The target is ribonuclease P protein component 2 from a DPANN archaeon, part of the enzyme that trims precursor tRNAs. Its site is mostly helical, with exposed hydrophobic side chains flanked by polar and charged ones.

Target sequence: MKKLIPSLRERKRYIAFEIDSEHAFDKSNVIKAVDTSCRNFLGEYGYGKAGVMLVDNAVSSNGKRGVVRVNSKYADLVKVSLMMIKEINNNKVALRNVKTSGMLGKVKVNG

Starting antibody Fv: VH: QVQLVQSGAEVKKPGASVKVSCKASGYSFEFHPMNWVRQATGQGLEWMGGMLAKLDEAGYAQKFQGRVTMTTNTAISTAYMELSSLRSEDTAVYYCVRLSFEPGISGSSRWFDPWGQGTLVTVSS VL: QSVLTQPPSASGTPGQRVTISCSGSSSKIARYPVSWYQQLPGTAPKLLIYSNNNRASGVPDRFSGSKSGTSASLAIGGLQSEDEADYYCAASGRGIFPSAVFGGGTRLTVL

Predicted complex (target, then binder):
């Protein structure tokens, strides 16, 4: 059976984001906030089609940076969903998109 | 200024179709679903459906499923609602309205703002 | 089928405070924020209140909204003759195409 040519497959996008806050956050709380906002904005059907996944080893130790993988058609809508997050654990936050790429290595920051 | 400007009034016979246009300005047309709401004379507001240009997708109220088609032309920031197999009960003012949401409010909050001026569609024999 | 119930009419004299109720099933109105619209005779509806209690831009302070459980309220203080209009509550679910439900409307008469 022939493999699909990459241009015929649904492409992924990696969205690097920063969290502007006086507080640090656990990875689990960041995951929950991203997940909840995406479900609220896209609805359950749209959420499933967006393929939202927080990349495990890309969340910084203080929980203020992360990378989410999404299906490319939904990348812009997921960016909107991230910007709608205004609190985590009752602490005021602002999320912004830092960089978007089809390649994880181009958005992942070491250190 | 965010504005929605609709096409003019129409008179149709039963069984015909009508297509109402709604030209938007002053906001990111692609990212806000355009919704359609109708109001028969002396009656309340009835949601018909919405269309999101960014995904090229529409969602319709069950009552209108199969008779309504909502489309957009992003190049001219214009939304369209077409209602087919018209009946006298379809006589109403048809409004386009932007579905709004705001960063900083829980992602579950939705409201309708702004509204177009309305398009009267009269279905009579 | 969920319905948002409003009184069909309300009245007051200039300077009074009038309250218009909006009630529905616990699963819809309790879960989702309520918005309020004013429709002057012969005109399109206009947003007054969003997210239960936030005034839209340009709406006077005498308009206020609240929500408790399965009930929401629009209050109009310092009633003026220009407030004579139809008032609608609405609630909508999550997602890109939330099924919106409008109340039946309340005709406010200023005596």

Numbering is sequential along each chain. All structures and binding effects here come from computation, not experiment. Each trial is compared with the template, the best design so far.

## Trial 1

What does heavy-chain Lys54Ile do in CDR-H2?

Prediction: A large loss. Lysine forms a salt bridge with target Asp76 and rests against Leu77. Isoleucine yields no reliable model of the complex, probably because it leaves that aspartate without its charged partner.

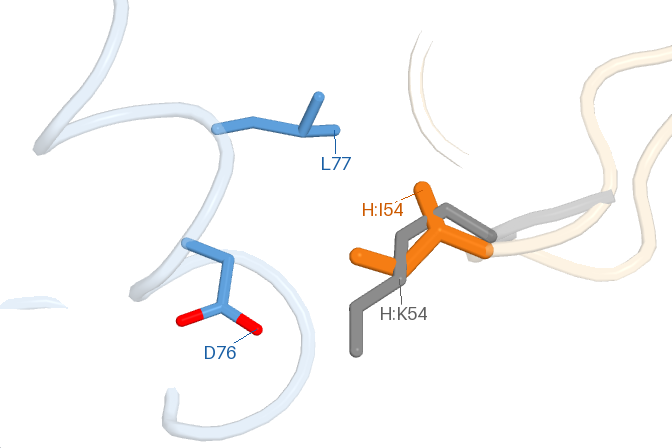
Heavy-chain Lys54Ile beside target Asp76 and Leu77, with the old side chain gray, the new one orange and target residues blue. Here and below, any dashes link polar atoms that lie close in one sampled model; the text follows the consensus of the predictions, so the two can differ.

## Trial 2

And heavy-chain Leu55Phe, next door?

Prediction: It underperforms badly in silico. Leucine nestles against target Lys73, Tyr74 and Leu77, whereas phenylalanine leaves the binding mode uncertain. Both are hydrophobic, so the rigid ring may simply be too bulky.

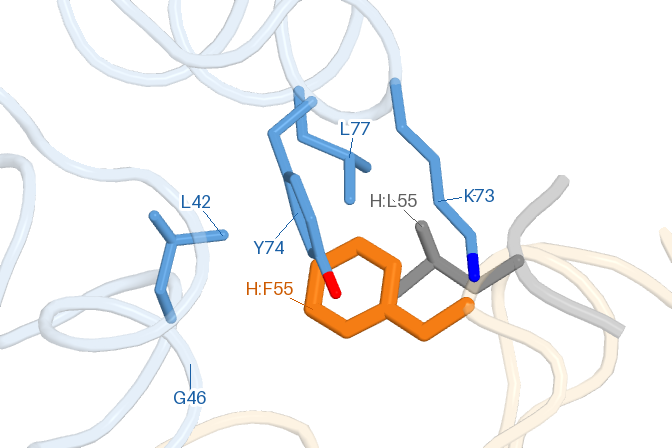
Heavy-chain Leu55Phe with target Lys73, Tyr74 and Leu77.

## Trial 3

How does heavy-chain Phe31His fare in CDR-H1?

Prediction: The change is predicted to be very harmful. Phenylalanine covers target Asp76, Leu77 and Val80; with histidine, no dependable arrangement emerges. A smaller, polar ring presumably suits this largely hydrophobic patch poorly.

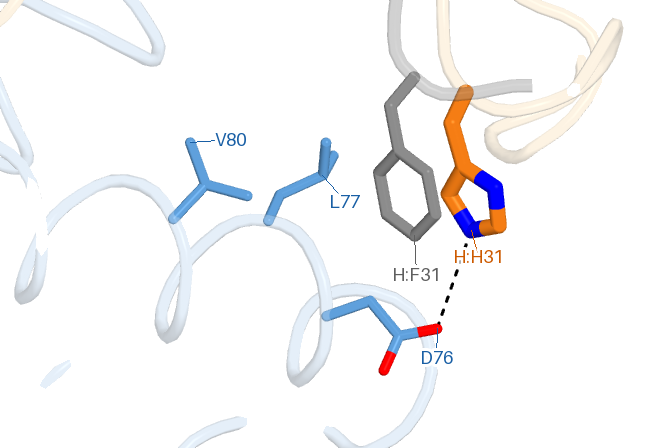
Heavy-chain Phe31His with target Asp76, Leu77 and Val80.

## Trial 4

What about heavy-chain Leu55Ile?

Prediction: Essentially no change, so leucine stays. Isoleucine meets the same target Lys73, Tyr74 and Leu77 and adds a backbone hydrogen bond to Lys73, while heavy-chain Phe31 loses contact with target Leu77. An aliphatic side chain of equal size seems to serve equally well.

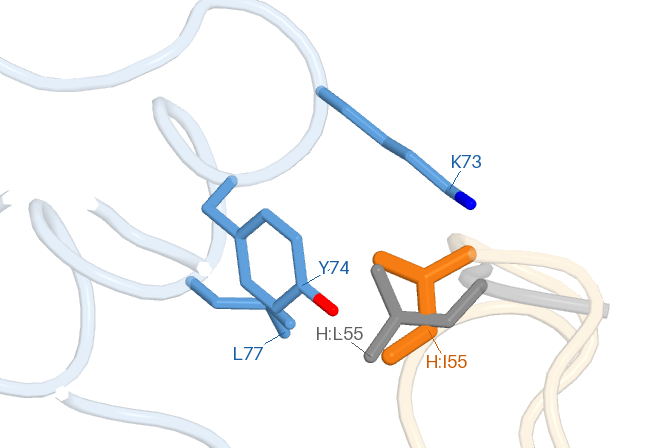
Heavy-chain Leu55Ile with target Lys73, Tyr74 and Leu77.

## Trial 5

What follows from heavy-chain Gly104Leu in CDR-H3?

Prediction: It is predicted to be harmless, without earning a place in the template. Glycine only grazes target Met84 and Lys86, and leucine finds no lasting partner. Heavy-chain Pro103 gains contact with target Lys86, and light-chain Ile96 a backbone hydrogen bond with target Phe41, to no net benefit.

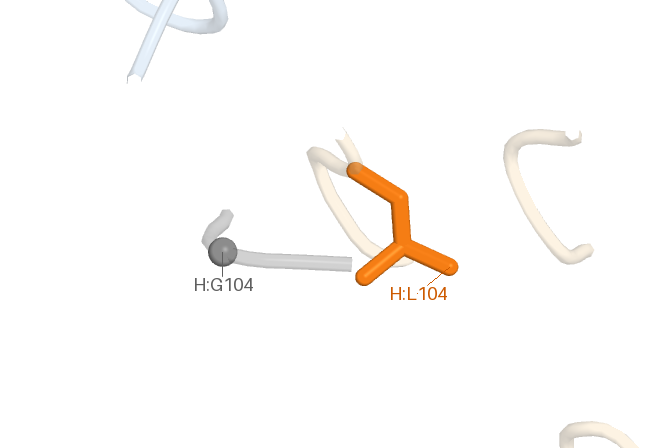
Heavy-chain Gly104Leu, with the old binder laid onto the new pose and no target residue near enough to draw.

## Trial 6

What happens with heavy-chain Phe31Ser/light-chain Arg94Tyr?

Prediction: The pair brings a large predicted loss. It removes both the ring over target Leu77 and Val80 and the CDR-L3 arginine that hydrogen-bonds to target Asn40, and the complex cannot be modelled reliably. Trial 3 makes the serine suspect, but either change could be responsible.

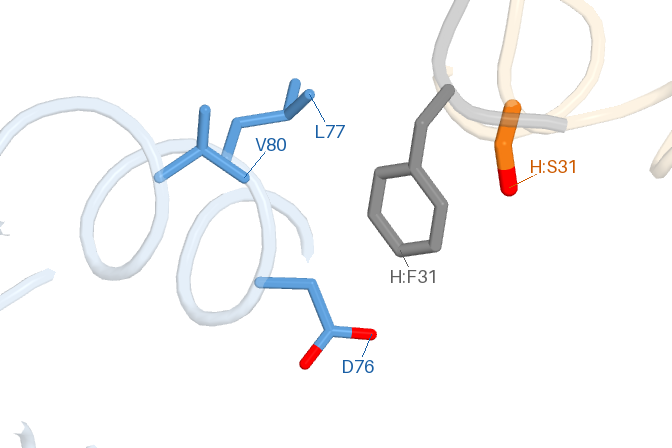
Heavy-chain Phe31Ser with target Asp76, Leu77 and Val80.

## Trial 7

How about heavy-chain Leu55Tyr/Pro103Ala?

Prediction: This variant falls far below the template in silico, with no trustworthy placement. Tyrosine may crowd target Lys73, Tyr74 and Leu77, echoing trial 2. Proline only brushes target Met84 and Lys86, but could be shaping CDR-H3. The two effects cannot be separated.

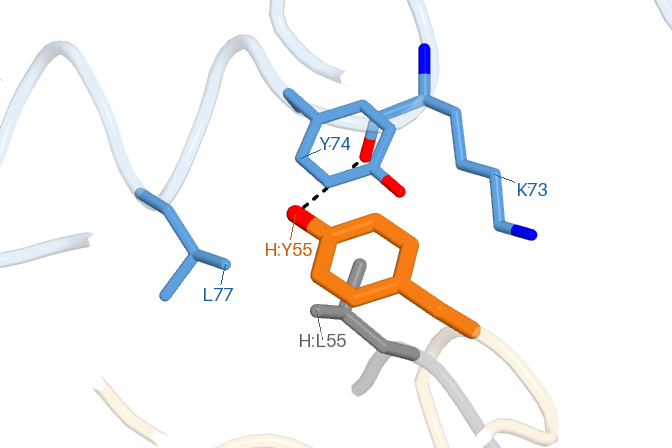
Heavy-chain Leu55Tyr with target Lys73, Tyr74 and Leu77.

## Trial 8

What does light-chain Ile96Phe do in CDR-L3?

Prediction: The result is about even, and isoleucine stays. It skims target Phe41 and Leu42, while phenylalanine presses against both and reaches Leu77. However, heavy-chain Leu52 loses target Leu77 and heavy-chain Phe101 loses target Met84, so the new contacts may merely offset old ones.

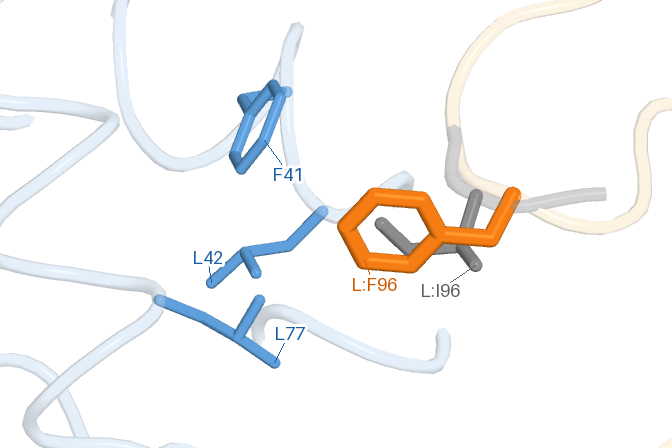
Light-chain Ile96Phe with target Phe41, Leu42 and Leu77.

## Trial 9

And its neighbour, light-chain Gly95Arg?

Prediction: A steep predicted loss. Glycine makes only glancing contact with the target stretch from Asn40 to Gly43, yet arginine prevents any convincing fit. There may be no room for a long side chain, or the loop may need glycine's backbone freedom.

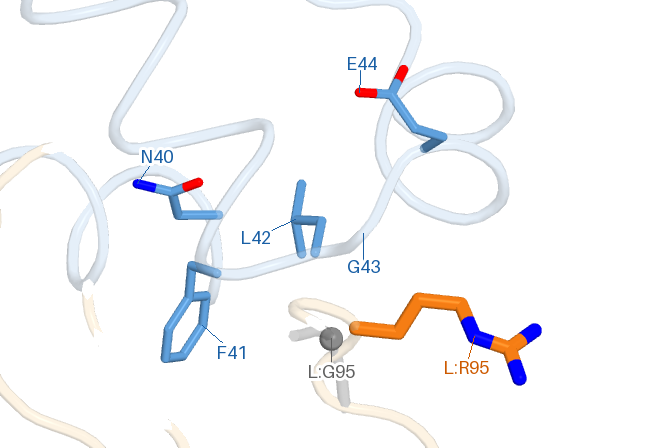
Light-chain Gly95Arg with target Asn40, Phe41, Leu42 and Gly43.

## Trial 10

What is the effect of heavy-chain Phe101Gln in CDR-H3?

Prediction: It plainly underperforms in silico. Phenylalanine lies against target Phe41 and Met84, and with glutamine the binder's position becomes doubtful. A flexible polar amide is probably a poor substitute for a ring on this nonpolar surface.

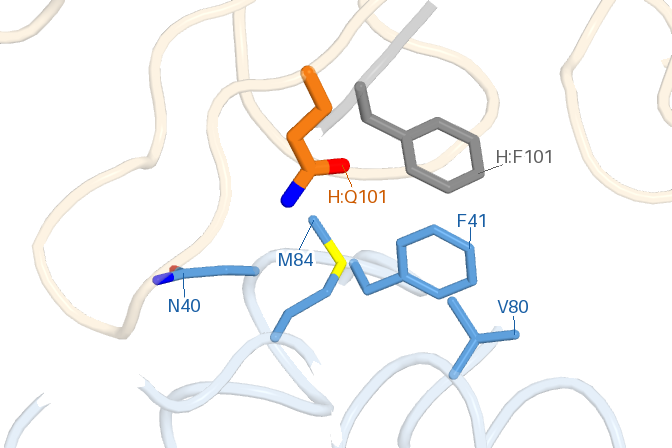
Heavy-chain Phe101Gln with target Phe41, Val80 and Met84.

## Trial 11

What comes of heavy-chain Leu55Gln/Phe101Tyr?

Prediction: A clear predicted gain, and both changes enter the template. Like leucine, glutamine touches target Tyr74 and Leu77, but it trades side-chain packing on Lys73 for a hydrogen bond to that residue's backbone. Tyrosine keeps a ring against target Phe41 and Met84.

Light-chain Ile96 gains a backbone hydrogen bond with target Phe41, and light-chain Phe97 reaches target Tyr45 and Gly46. Heavy-chain Leu52 loses target Leu77, and heavy-chain Glu57 its salt bridge with target Lys73. This trial alone cannot credit either change.

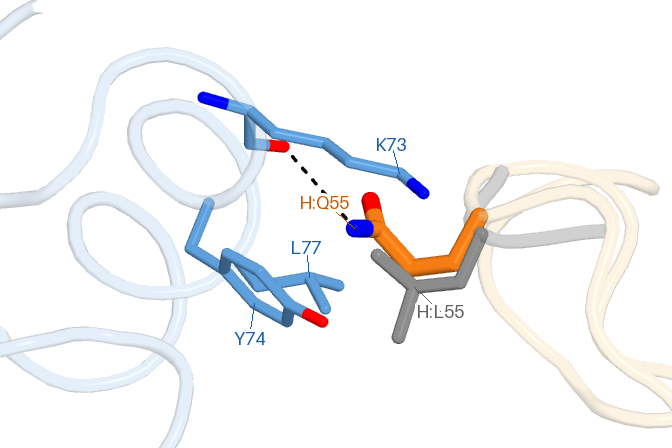
Heavy-chain Leu55Gln with target Lys73, Tyr74 and Leu77.

## Trial 12

How does light-chain Arg94Gly/Ile96Pro compare?

Prediction: The combination is predicted to be severely harmful, and no credible complex emerges. Glycine cannot reproduce arginine's hydrogen bond to target Asn40 or its salt bridge with Glu44. Proline lacks the backbone NH that isoleucine can offer target Phe41. Either could explain the result.

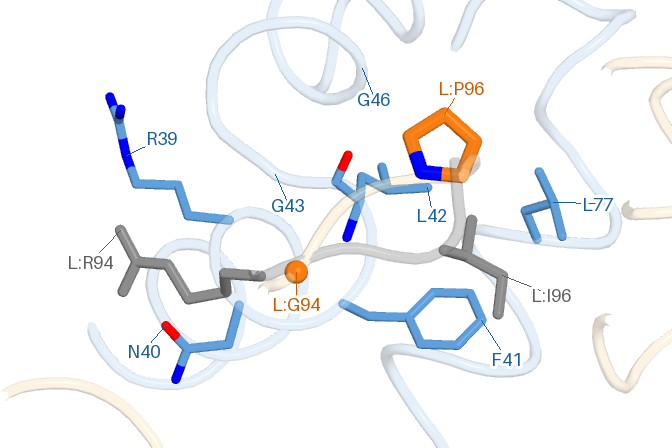
Light-chain Arg94Gly/Ile96Pro with target Asn40, Phe41 and Leu42.

## Trial 13

What does heavy-chain Pro103Trp bring?

Prediction: A clear loss. Proline contacts target Met84; tryptophan also reaches Phe41 and Val80, and heavy-chain Ile105 meets target Ala33. But heavy-chain Arg110 loses its hydrogen bond to the target Phe41 backbone. Wider contact may come at the cost of the loop's shape.

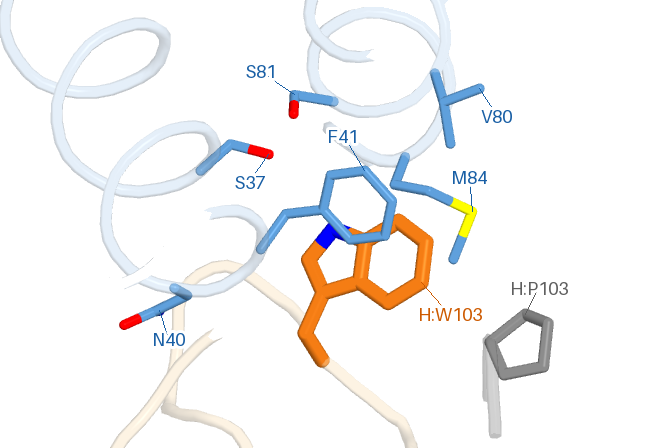
Heavy-chain Pro103Trp with target Phe41, Val80 and Met84, the old binder laid onto the new pose.

## Trial 14

And heavy-chain Ser108Ile, further along CDR-H3?

Prediction: It outperforms the template in silico and is carried forward. Serine hardly reaches target Asn40, whereas isoleucine settles against Asn40, Phe41 and Met84, plausibly covering exposed hydrophobic surface.

Heavy-chain Leu52 regains target Leu77, heavy-chain Tyr101 reaches target Val80, and heavy-chain Ser106 forms a backbone hydrogen bond to target Asn40. These gains apparently outweigh the loss of heavy-chain Arg110's bond to target Phe41 and light-chain Arg94's polar links to target Asn40 and Glu44.

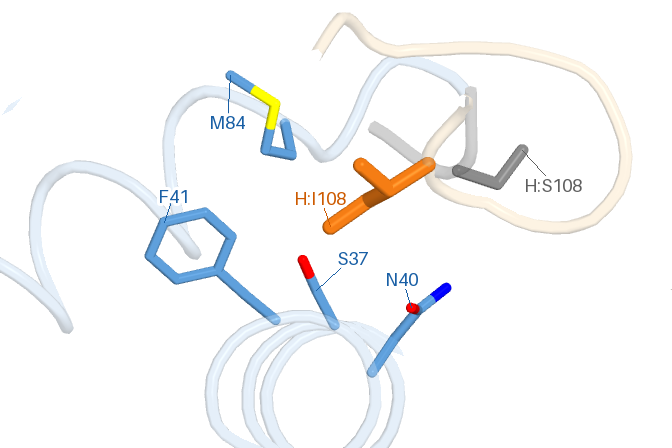
Heavy-chain Ser108Ile with target Asn40, Phe41 and Met84, the old binder laid onto the new pose.

## Trial 15

What about heavy-chain Pro103Leu?

Prediction: The predicted loss is large. Proline now rests against target Met84 and Lys86, and leucine gives no dependable model. Since tryptophan also fares poorly, proline's backbone constraint probably matters more than hydrophobic bulk.

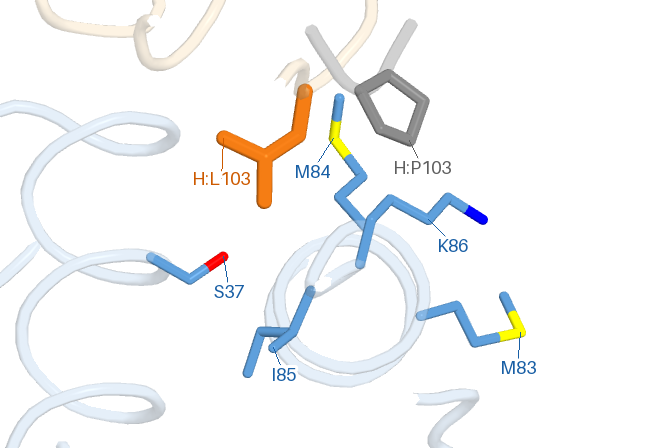
Heavy-chain Pro103Leu with target Met83, Met84 and Lys86.

## Trial 16

What happens with heavy-chain Gln55Leu?

Prediction: Restoring leucine is predicted to be helpful, and it joins the template. It keeps glutamine's contacts with target Tyr74 and Leu77 and lies against Lys73, hydrogen-bonding to it through the backbone. Heavy-chain Glu57 recovers its salt bridge with target Lys73 and heavy-chain Lys54 touches target Leu77, although heavy-chain Ser106 loses its bond to target Asn40. This suggests that Tyr101 drove the gain in trial 11, though the background differs.

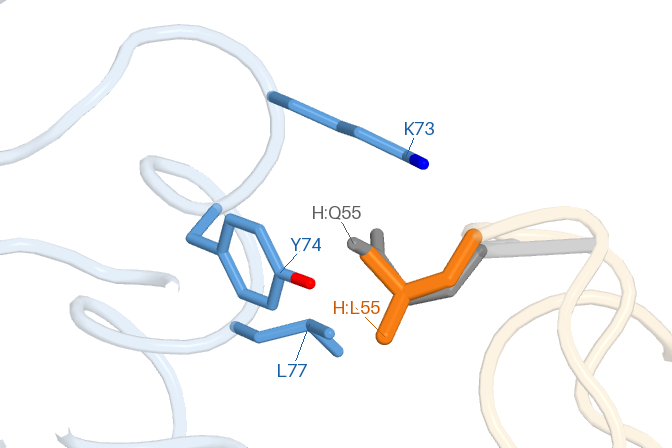
Heavy-chain Gln55Leu with target Lys73, Tyr74 and Leu77.

## What the target wants

The best design carries heavy-chain Phe101Tyr/Ser108Ile. It far outperforms the start in silico, and its interface is modelled with confidence.

Final sequence: VH: QVQLVQSGAEVKKPGASVKVSCKASGYSFEFHPMNWVRQATGQGLEWMGGMLAKLDEAGYAQKFQGRVTMTTNTAISTAYMELSSLRSEDTAVYYCVRLSYEPGISGISRWFDPWGQGTLVTVSS VL: QSVLTQPPSASGTPGQRVTISCSGSSSKIARYPVSWYQQLPGTAPKLLIYSNNNRASGVPDRFSGSKSGTSASLAIGGLQSEDEADYYCAASGRGIFPSAVFGGGTRLTVL

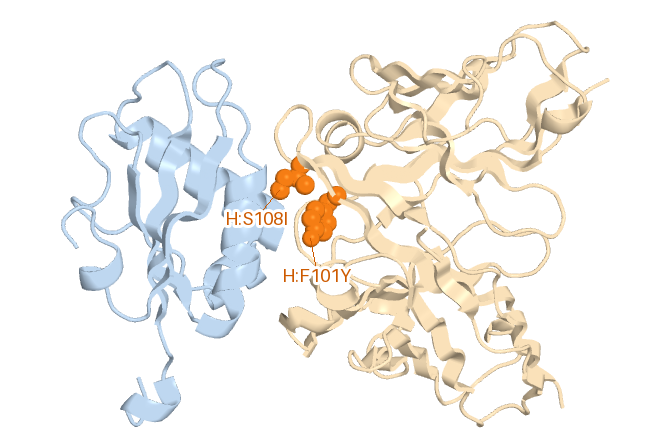
The final complex, with the target pale blue, the binder pale orange and side chains that differ from the start as orange spheres.

Around target Asp76, Leu77 and Val80, the predictions favor a nonpolar ring at heavy-chain 31 and a positive charge at heavy-chain 54. Beside target Lys73 and Tyr74, they favor a mid-sized aliphatic residue at heavy-chain 55, with heavy-chain Glu57 pairing with target Lys49 and Lys73.

Over target Phe41 and Met84, they favor an aromatic at heavy-chain 101, probably tyrosine, and a branched hydrophobe at 108, with proline kept at 103. Along target Asn40 and Phe41, they favor keeping light-chain Gly95 and Ile96, whose backbones hydrogen-bond to the target's, with heavy-chain Arg110 and light-chain Arg94 also engaging Asn40.

The predictions argue against rings at heavy-chain 55, histidine at 31, glutamine at 101, losing the charge at 54, and bulk at heavy-chain 103 or light-chain 95. Added hydrophobic surface appears to help only where it fits the existing loops.